# Reading a Nanobody Interface on the RelE Toxin

The surface in question is a mixed one: the edge of a β-strand, with helices beside it that offer greasy side chains ringed by charged ones. It belongs to the bacterial toxin RelE, which is known for cutting messenger RNA on the ribosome. The binder is a nanobody, a single antibody domain that reaches its target through three loops, CDR1, CDR2 and CDR3. Residues are numbered sequentially along each chain shown.

Target, RelE: MLLCIIARQLKIGKIGGTYTLMYEIEYTPQAIEDLQFFRKNDQKQILDNIEIQLQYEPTVETRNRKQMRPNDLAAWELRIGKFRILYNVDEVVLIVEVQRIGEKQGNAFLFRGQQEDV

Starting nanobody: DVQLVESGGGLVQPGGSLRLSCAYSGSVLLIKSIDWYRQAPGKERELVAGIGFRVPGGADSTNYADSVKGRFTISRDSAKNTVYLQMNSLKPEDTAVYYCNARDRWVGGGKNYWGQGTQVTVSS

Folding the sequences together gives this model.
């Protein structure tokens, strides 16, 4: 475990002239099934934006990254247009774990077209 | 899931060249990396070269075993969903079955997928 952490911390990226730790992004089986619900072009848009926005500083709030109220799914939400990405972060091993991939319609979160209590 | 098919192996004389291909399909957008391994008779499978898939606009990362540096080049053509291993200056000790391996982005460090392998024989 410690050797894995050291190896991952050697993967430091540069953003705007500042060095920050790079996170590995992993997907649960449920998130992968959620993703497959969307058209291929949307899948690419979602995956590209997840990489761009969560690889660095995934626990820094922005317009598009928000900490969620307590729930059974995830601590964090990433917004990509109408799409919503629910994720957790392990800051010890530097992993972003994507839990669900869905969309917002009105005030409701939909995953594979099914409303979930979030 | 990811499917892998290797091709391009064959018989070649020492000093010759071959290009191996690893065609990948299935859940292509979730592939994190593709590596080439080789296994000679009676030996363990060993890493030869690897290529890590980077975000759009970034360069793919590559790595090589010391025994092949300067002779082998790994590359990717994403439009064809294919990874290549260009092998130059081949030596008899390069004789092996060559396998490609894909790792995806599934939780737990990703799942591994293997092709069936392609034989490379370097002999006079």
């Amino acid at each position: 475990m410690l050797l894995c952490i050291i190896a991952r911390q050697l993967k430091i990226g540069k953003i705007g002239g500042t060095y920050t730790l790079m996170y590995e992004i992993e997907y649960t089986p449920q998130a992968i099934e959620d993703l497959q619900f969307f058209r291929k072009n949307d899948q690419k848009q979602i995956l590209d934006n997840i990489e761009i926005q969560l690889q660095y500083e995934p626990t820094v709030e922005t317009r598009n990254r928000k900490q969620m109220r307590p729930n059974d799914l995830a601590a964090w939400e990433l917004r990509i247009g109408k799409f919503r990405i629910l994720y957790n972060v392990d800051e010890v091993v530097l992993i972003v774990e994507v839990q669900r991939i869905g969309e917002k319609q009105g005030n409701a979160f939909l995953f594979r077209g099914q409303q979930e209590d979030v | 899931d990811v499917q892998l098919v290797e091709s391009g192996g064959g018989l070649v004389q020492p000093g010759g060249s071959l290009r191996l291909s690893c065609a990948y399909s299935g859940s292509v957008l979730l592939i994190k990396s593709i590596d080439w391994y080789r296994q000679a008779p009676g030996k363990e499978r060993e890493l030869v070269a690897g290529i890590g898939f980077r975000v759009p606009g970034g360069a793919d990362s590559t790595n090589y075993a010391d025994s092949v540096k300067g002779r082998f080049t790994i590359s990717r053509d994403s439009a064809k969903n294919t990874v290549y291993l260009q092998m130059n200056s081949l030596k008899p000790e390069d004789t092996a079955v060559y396998y490609c391996n894909a790792r995806d982005r599934w939780v737990g460090g990703g799942k591994n997928y293997w092709g069936q392998g392609t034989q490379v024989t370097v002999s006079s």

In the starting model, the binder's CDR1 placed Leu29 against the target's Gln43, Lys44 and Leu47, and Leu30 against Tyr27, Ile32 and Leu47. Binder Lys32 formed a salt bridge with target Glu24. In CDR2, Val55 and Pro56 lay near the target's Glu51 and Asp48. In CDR3, Arg105 and Val107 made backbone hydrogen bonds to Tyr27, Arg105 also paired with Glu51, Trp106 covered Pro29 and Ile32, and the backbones of Gly108 and Gly109 bonded to Glu26.

Nobody measured binding here; the structures and the effects described are all computed by a structure prediction model. Each mutation was made on the running best, which at first was the starting design.

## Trial 1: L30W

The binding call for L30W against the target was a large predicted loss, and Leu30 was kept. Leu30, in the binder's CDR1, had rested on the target's Tyr27, Ile32 and Leu47. With tryptophan, the model settled on no trustworthy placement, so there were no new contacts to read. A plausible inference is that the bulkier indole did not suit a spot that leucine filled.

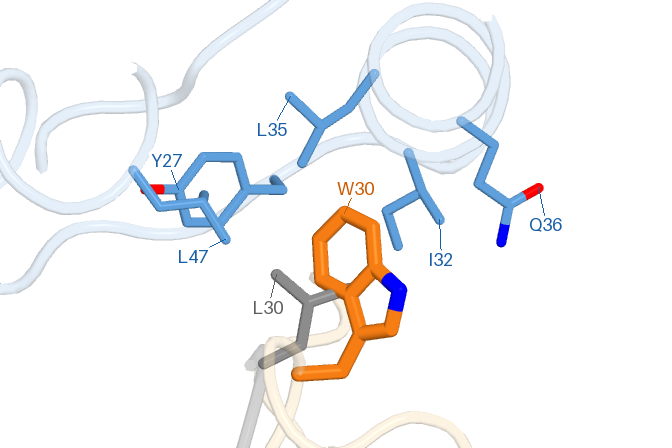
Close-up of L30W near target Tyr27, Ile32, Leu35, Gln36 and Leu47, with the old side chain gray, the new one orange and the target's residues blue. Dashes in these pictures mark polar contacts in a single prediction; the description keeps to bonds found in a majority of the models.

## Trial 2: R105N

Here is the call for R105N: binding was predicted to be sharply down, and Arg105 stayed. This CDR3 residue of the binder had paired its positive charge with target Glu51, lain against Tyr27 and bonded to Tyr27 through its backbone. Asparagine is shorter and uncharged, so it could not have kept the salt bridge, which may have contributed. The variant's pose was too uncertain to show more.

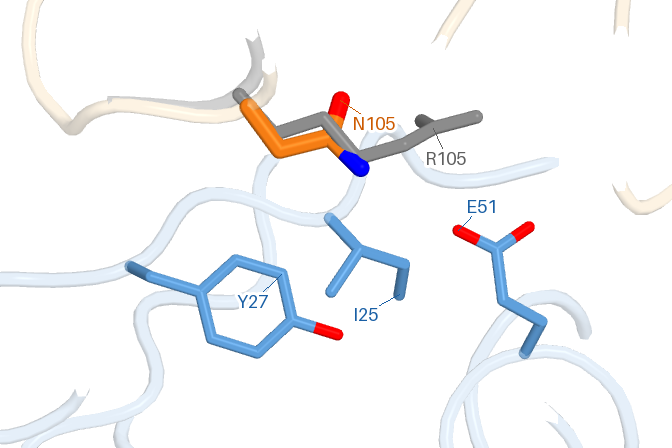
Close-up of R105N, with target Ile25, Tyr27 and Glu51 drawn.

## Trial 3: K32N

Computationally, the binder carrying K32N bound far less favorably than the running best, so Lys32 was retained. At the end of CDR1, Lys32 had formed a salt bridge with the target's Glu24. Asparagine carries no charge to answer that glutamate, and this is the likeliest reason for the predicted loss. It remains an inference, since the variant's docking could not be relied on.

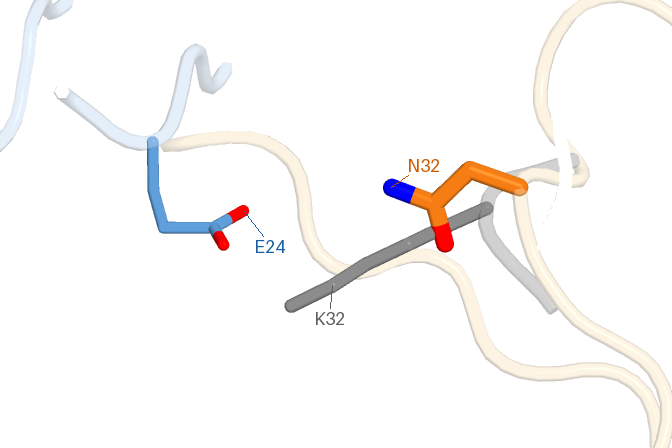
Close-up of K32N beside target Glu24, with the variant laid onto the earlier design's pose.

## Trial 4: P56Y

Binding to the target after P56Y was much reduced, according to the prediction, and Pro56 remained. In the binder's CDR2, this proline had sat against target Asp48. Tyrosine is far larger, and crowding against the helix is a reasonable guess. The model gave no dependable arrangement in which to check it.

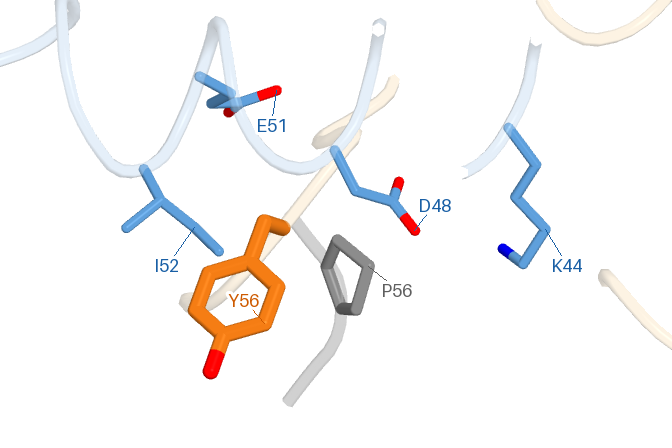
Close-up of P56Y, with target Lys44, Asp48, Glu51 and Ile52 drawn.

## Trial 5: L29I

The L29I variant looked like a much worse binder than the running best in the prediction, and Leu29 was kept. Leu29, in CDR1, had rested on the target's Gln43, Lys44 and Leu47. Isoleucine is just as greasy and equal in size, so only its shape differs, with the branch closer to the backbone. That may matter here, but without a credible pose the contacts could not confirm it.

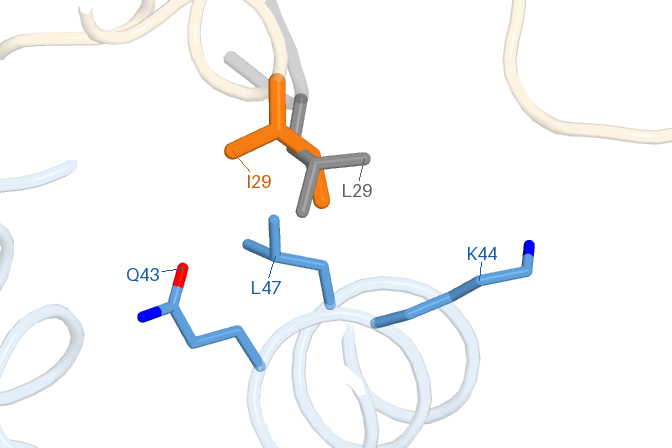
Close-up of L29I, with target Gln43, Lys44 and Leu47 drawn.

## Trial 6: G52E

The interaction between the target and the G52E variant was predicted to benefit, and the mutation was carried forward. Gly52, in the binder's CDR2, had made no steady contact with the target. Glutamate at this position formed a salt bridge with the target's Lys11. The attraction of opposite charges, where there had been nothing before, is the probable source of the gain.

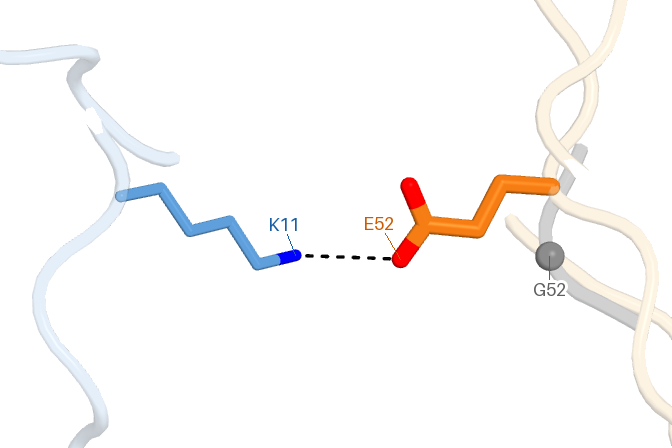
Close-up of G52E beside target Lys11.

## Trial 7: V55G

The binding call for V55G was a predicted gain, and the mutation joined G52E in the running best. Val55, also in CDR2, had by now only grazed the target's Asp48 and Glu51. Once it was glycine, the binder's backbone at this position made a hydrogen bond to Glu51. Having no side chain probably let the loop come close enough for that bond.

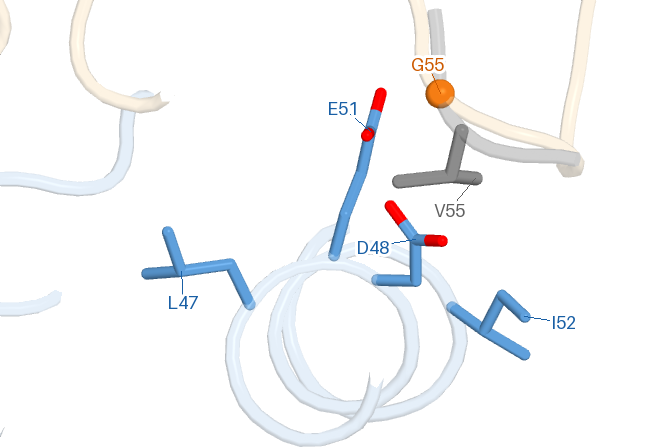
Close-up of V55G, with target Leu47, Asp48, Glu51 and Ile52 drawn.

## Trial 8: L30G

Here is the call for L30G: binding was predicted to be far down, and Leu30 stayed in place. In the running best, this CDR1 leucine still covered the target's Tyr27, Ile32 and Leu47. Glycine has no side chain with which to cover them, a likely cause of the loss. No reliable placement emerged for the variant.

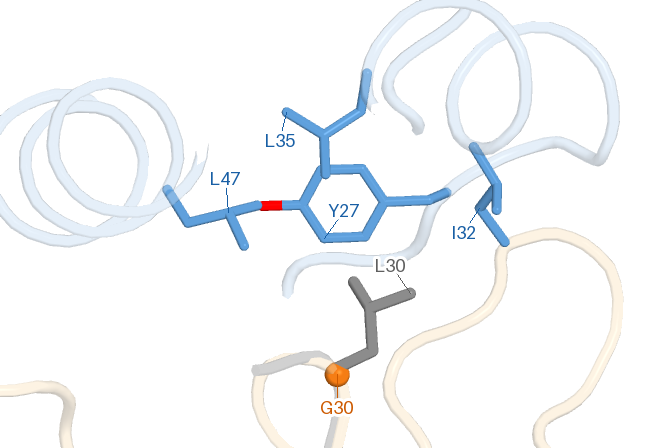
Close-up of L30G near target Tyr27, Ile32, Leu35 and Leu47, with the variant laid onto the earlier design's pose.

## Trial 9: W106Q

Computationally, the binder carrying W106Q bound favorably compared with the running best, and the mutation was carried forward. Trp106, in CDR3, had rested on the target's Pro29 and Ile32; Gln106 touched only Ile32. Elsewhere, binder Arg54 lost its contact with target Met22. Contacts were lost and none gained, so they do not explain the predicted improvement. They suggest only that the large aromatic ring was not essential here.

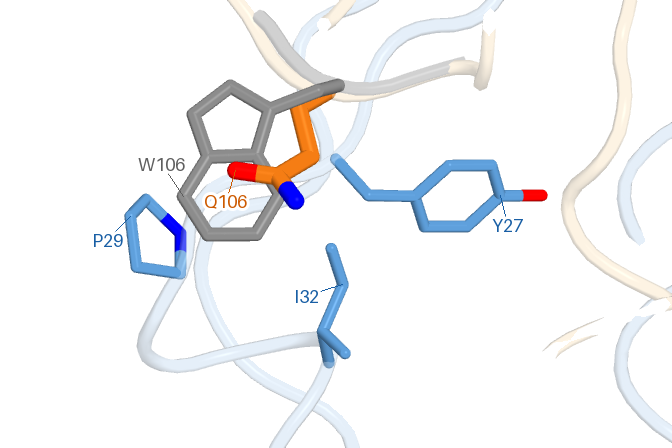
Close-up of W106Q, with target Tyr27, Pro29 and Ile32 drawn.

## Trial 10: L30E

Binding to the target after L30E was reduced in the prediction, and Leu30 was kept. Glu30 held on to target Leu47 but gave up Tyr27 and Ile32, and its negative charge came close to that of Asp48. Neighboring Leu29 moved from Gln43, Lys44 and Leu47 to Tyr27 and Ile32, while binder Val28 reached Gln36. The likely problem is an acid placed among greasy residues and near another acid.

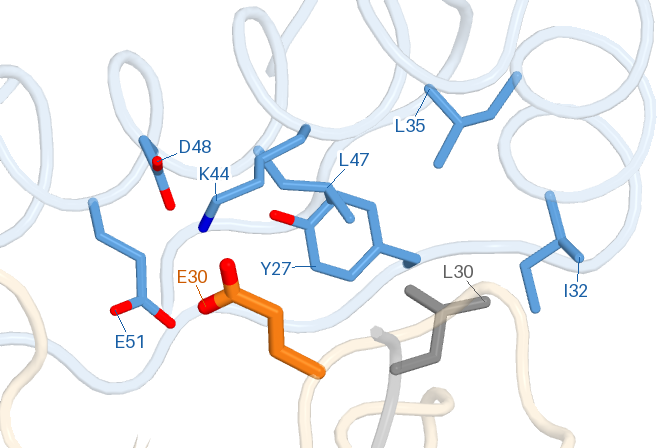
Close-up of L30E, with target Tyr27, Ile32, Leu35, Lys44, Leu47, Asp48 and Glu51 drawn.

## Trial 11: P56G

The P56G variant looked like neither a better nor a worse binder than the running best in the prediction, and Pro56 was retained. Proline had rested on the target's Asp48 and Ile52, which glycine only brushed. Binder Leu29 also lost Leu47, and Leu30 lost Tyr27. The model charged little for these losses, and the contacts do not say why.

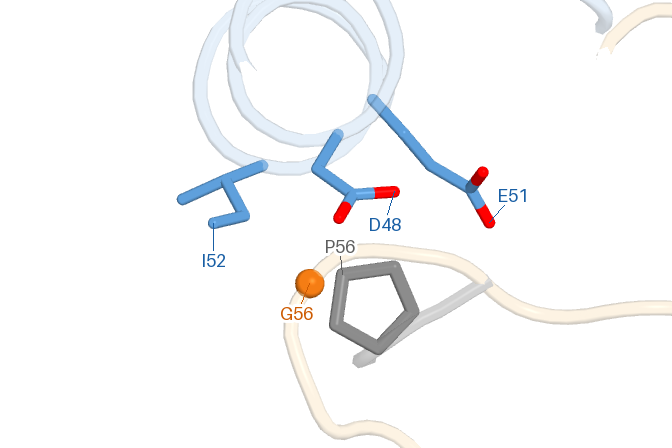
Close-up of P56G, with target Asp48, Glu51 and Ile52 drawn.

## Trial 12: S33T

The interaction between the target and the S33T variant was, by prediction, essentially unaffected, and Ser33 stayed. This CDR1 residue of the binder made no steady contact with the target as serine, and none as threonine. The change adds a single methyl group to a side chain away from the target, which fits the flat result.

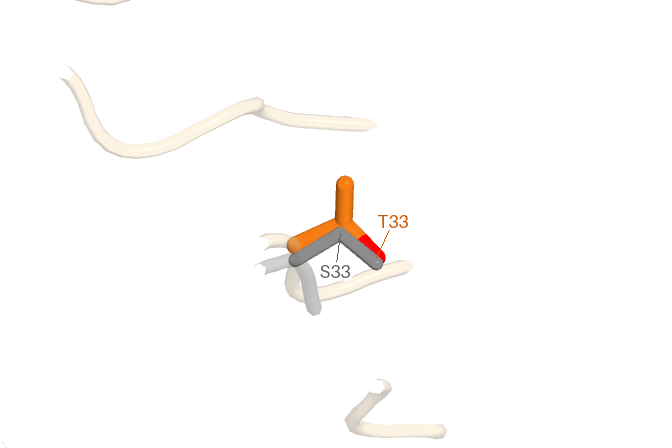
Close-up of S33T, where no target residue lies close enough to be drawn.

## Trial 13: G55V

The binding call for G55V was a predicted loss, and Gly55 was kept. This mutation restored the starting residue, now alongside Glu52 and Gln106. The backbone hydrogen bond to target Glu51 vanished, as did the salt bridge between binder Glu52 and target Lys11 and the contact of Pro56 with Asp48. Valine's added bulk probably kept CDR2 from sitting as closely.

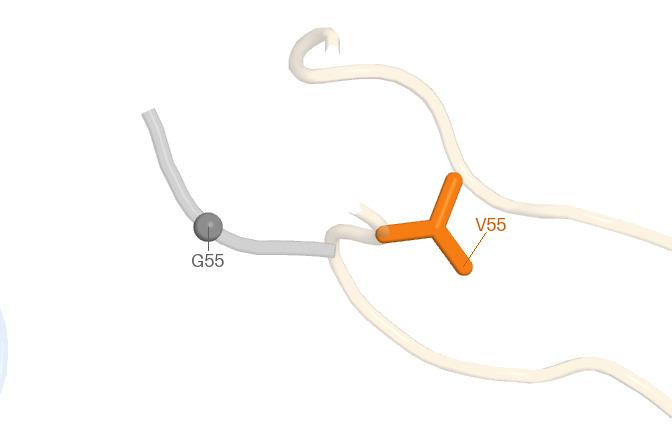
Close-up of G55V, with the old binder laid onto the new pose and no target residue close enough to be drawn.

## Trial 14: L30N

Here is the call for L30N: binding was predicted to be sharply down, and Leu30 remained. Asn30 kept target Leu47 but lost Tyr27 and Ile32. Leu29 and Val28 shifted just as they had with L30E. A polar side chain in a greasy spot is a fair explanation for a loss, but the contacts do not show why this one was larger than glutamate's.

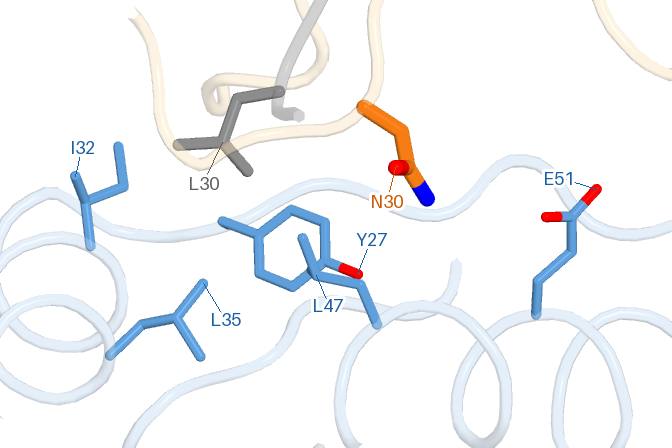
Close-up of L30N, with target Tyr27, Ile32, Leu35, Leu47 and Glu51 drawn.

## Trial 15: P56R

Computationally, the binder carrying P56R bound unfavorably compared with the running best, so Pro56 stayed. Arg56 still touched target Asp48 but no longer Ile52. Being near an acid did not rescue it. Size is the likelier issue, since the bulky tyrosine also did badly here while tiny glycine was tolerated.

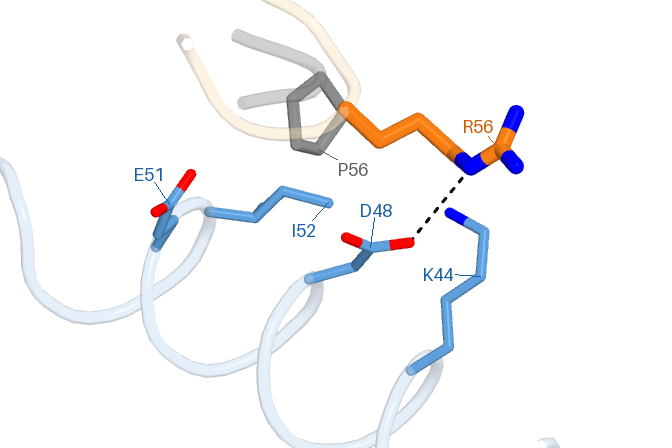
Close-up of P56R, with target Lys44, Asp48, Glu51 and Ile52 drawn.

## Trial 16: L30W

Binding to the target after L30W, now tested on the improved background, was again much reduced in the prediction, and Leu30 was kept. This time there was a pose to examine. Trp30 covered Tyr27, Ile32 and Leu47 and added Leu35, yet the binder's Leu29 lost Lys44 and Leu47. The larger ring may have displaced its neighbor.

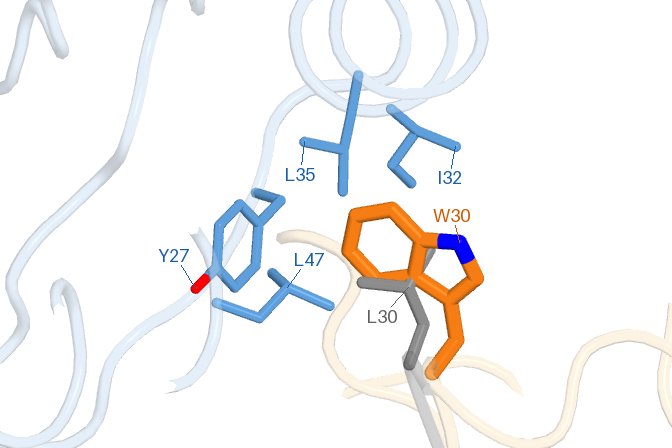
Close-up of L30W on the later design, with target Tyr27, Ile32, Leu35 and Leu47 drawn.

## Trial 17: R105W

The R105W variant looked like a far worse binder than the running best in the prediction, and Arg105 was retained. In the running best, Arg105 lay against target Tyr27 and bonded to it through its backbone; the earlier pairing with Glu51 was no longer seen. Tryptophan, like asparagine before it, lacks arginine's positive charge, which may matter on this acidic edge. No firm pose was available to test that.

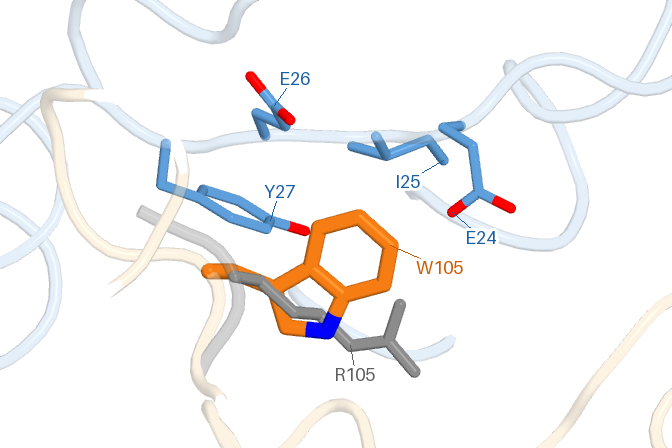
Close-up of R105W near target Glu24, Ile25, Glu26 and Tyr27, with the variant laid onto the earlier design's pose.

## Trial 18: L29Q

The interaction between the target and the L29Q variant was predicted to suffer, and Leu29 was kept. Gln29 still touched target Lys44 and Leu47 but lost Gln43. Glutamine is about as long as leucine but polar, so it probably gains less from lying against Leu47.

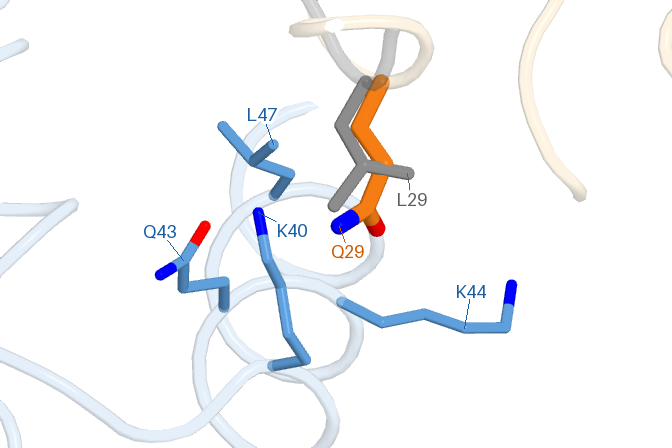
Close-up of L29Q, with target Lys40, Gln43, Lys44 and Leu47 drawn.

## The final design

The overall best was the starting nanobody carrying G52E, V55G and W106Q. It was predicted to bind far better than the start, with a confidently modelled interface.

Final nanobody: DVQLVESGGGLVQPGGSLRLSCAYSGSVLLIKSIDWYRQAPGKERELVAGIEFRGPGGADSTNYADSVKGRFTISRDSAKNTVYLQMNSLKPEDTAVYYCNARDRQVGGGKNYWGQGTQVTVSS

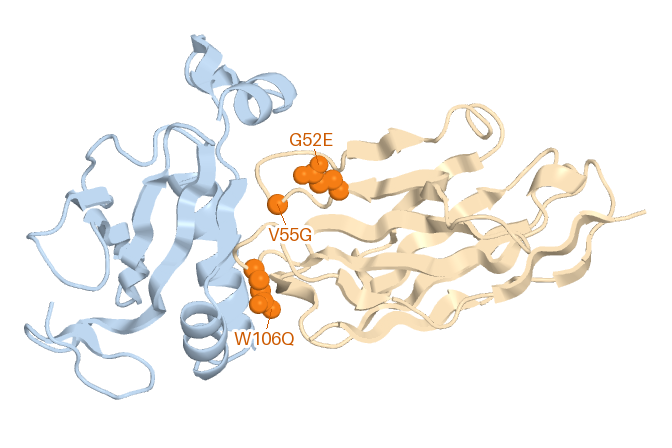
The whole final complex, with the target pale blue, the binder pale orange and the side chains that differ from the start shown as orange spheres.

## What this target wants from a binder

The predictions favor leucine at binder positions 29 and 30, where CDR1 meets the greasy patch around target Tyr27, Ile32 and Leu47. At position 30, a larger ring, a bare glycine and polar or acidic side chains all fared worse. At position 29, even isoleucine did.

They also favor matching charge. An acid at position 52 can reach target Lys11, and a lysine at position 32 can answer Glu24. Arginine was the best residue tried at position 105, though the reason is less certain because neither replacement gave a usable pose.

CDR2 should stay slim where it meets the helix. Glycine at position 55 was favored over valine in both directions, and position 56 accepted proline or glycine but not tyrosine or arginine. At position 106, glutamine was favored over tryptophan for reasons the contacts leave open. Val107, Gly108 and Gly109, whose backbones bond to the target's strand, were never varied, so their importance is inferred from the model alone.

What to avoid, on these predictions, is bulk against the helix at positions 55 and 56, polar or acidic groups in the greasy patch, and the loss of a positive charge facing the target's acids.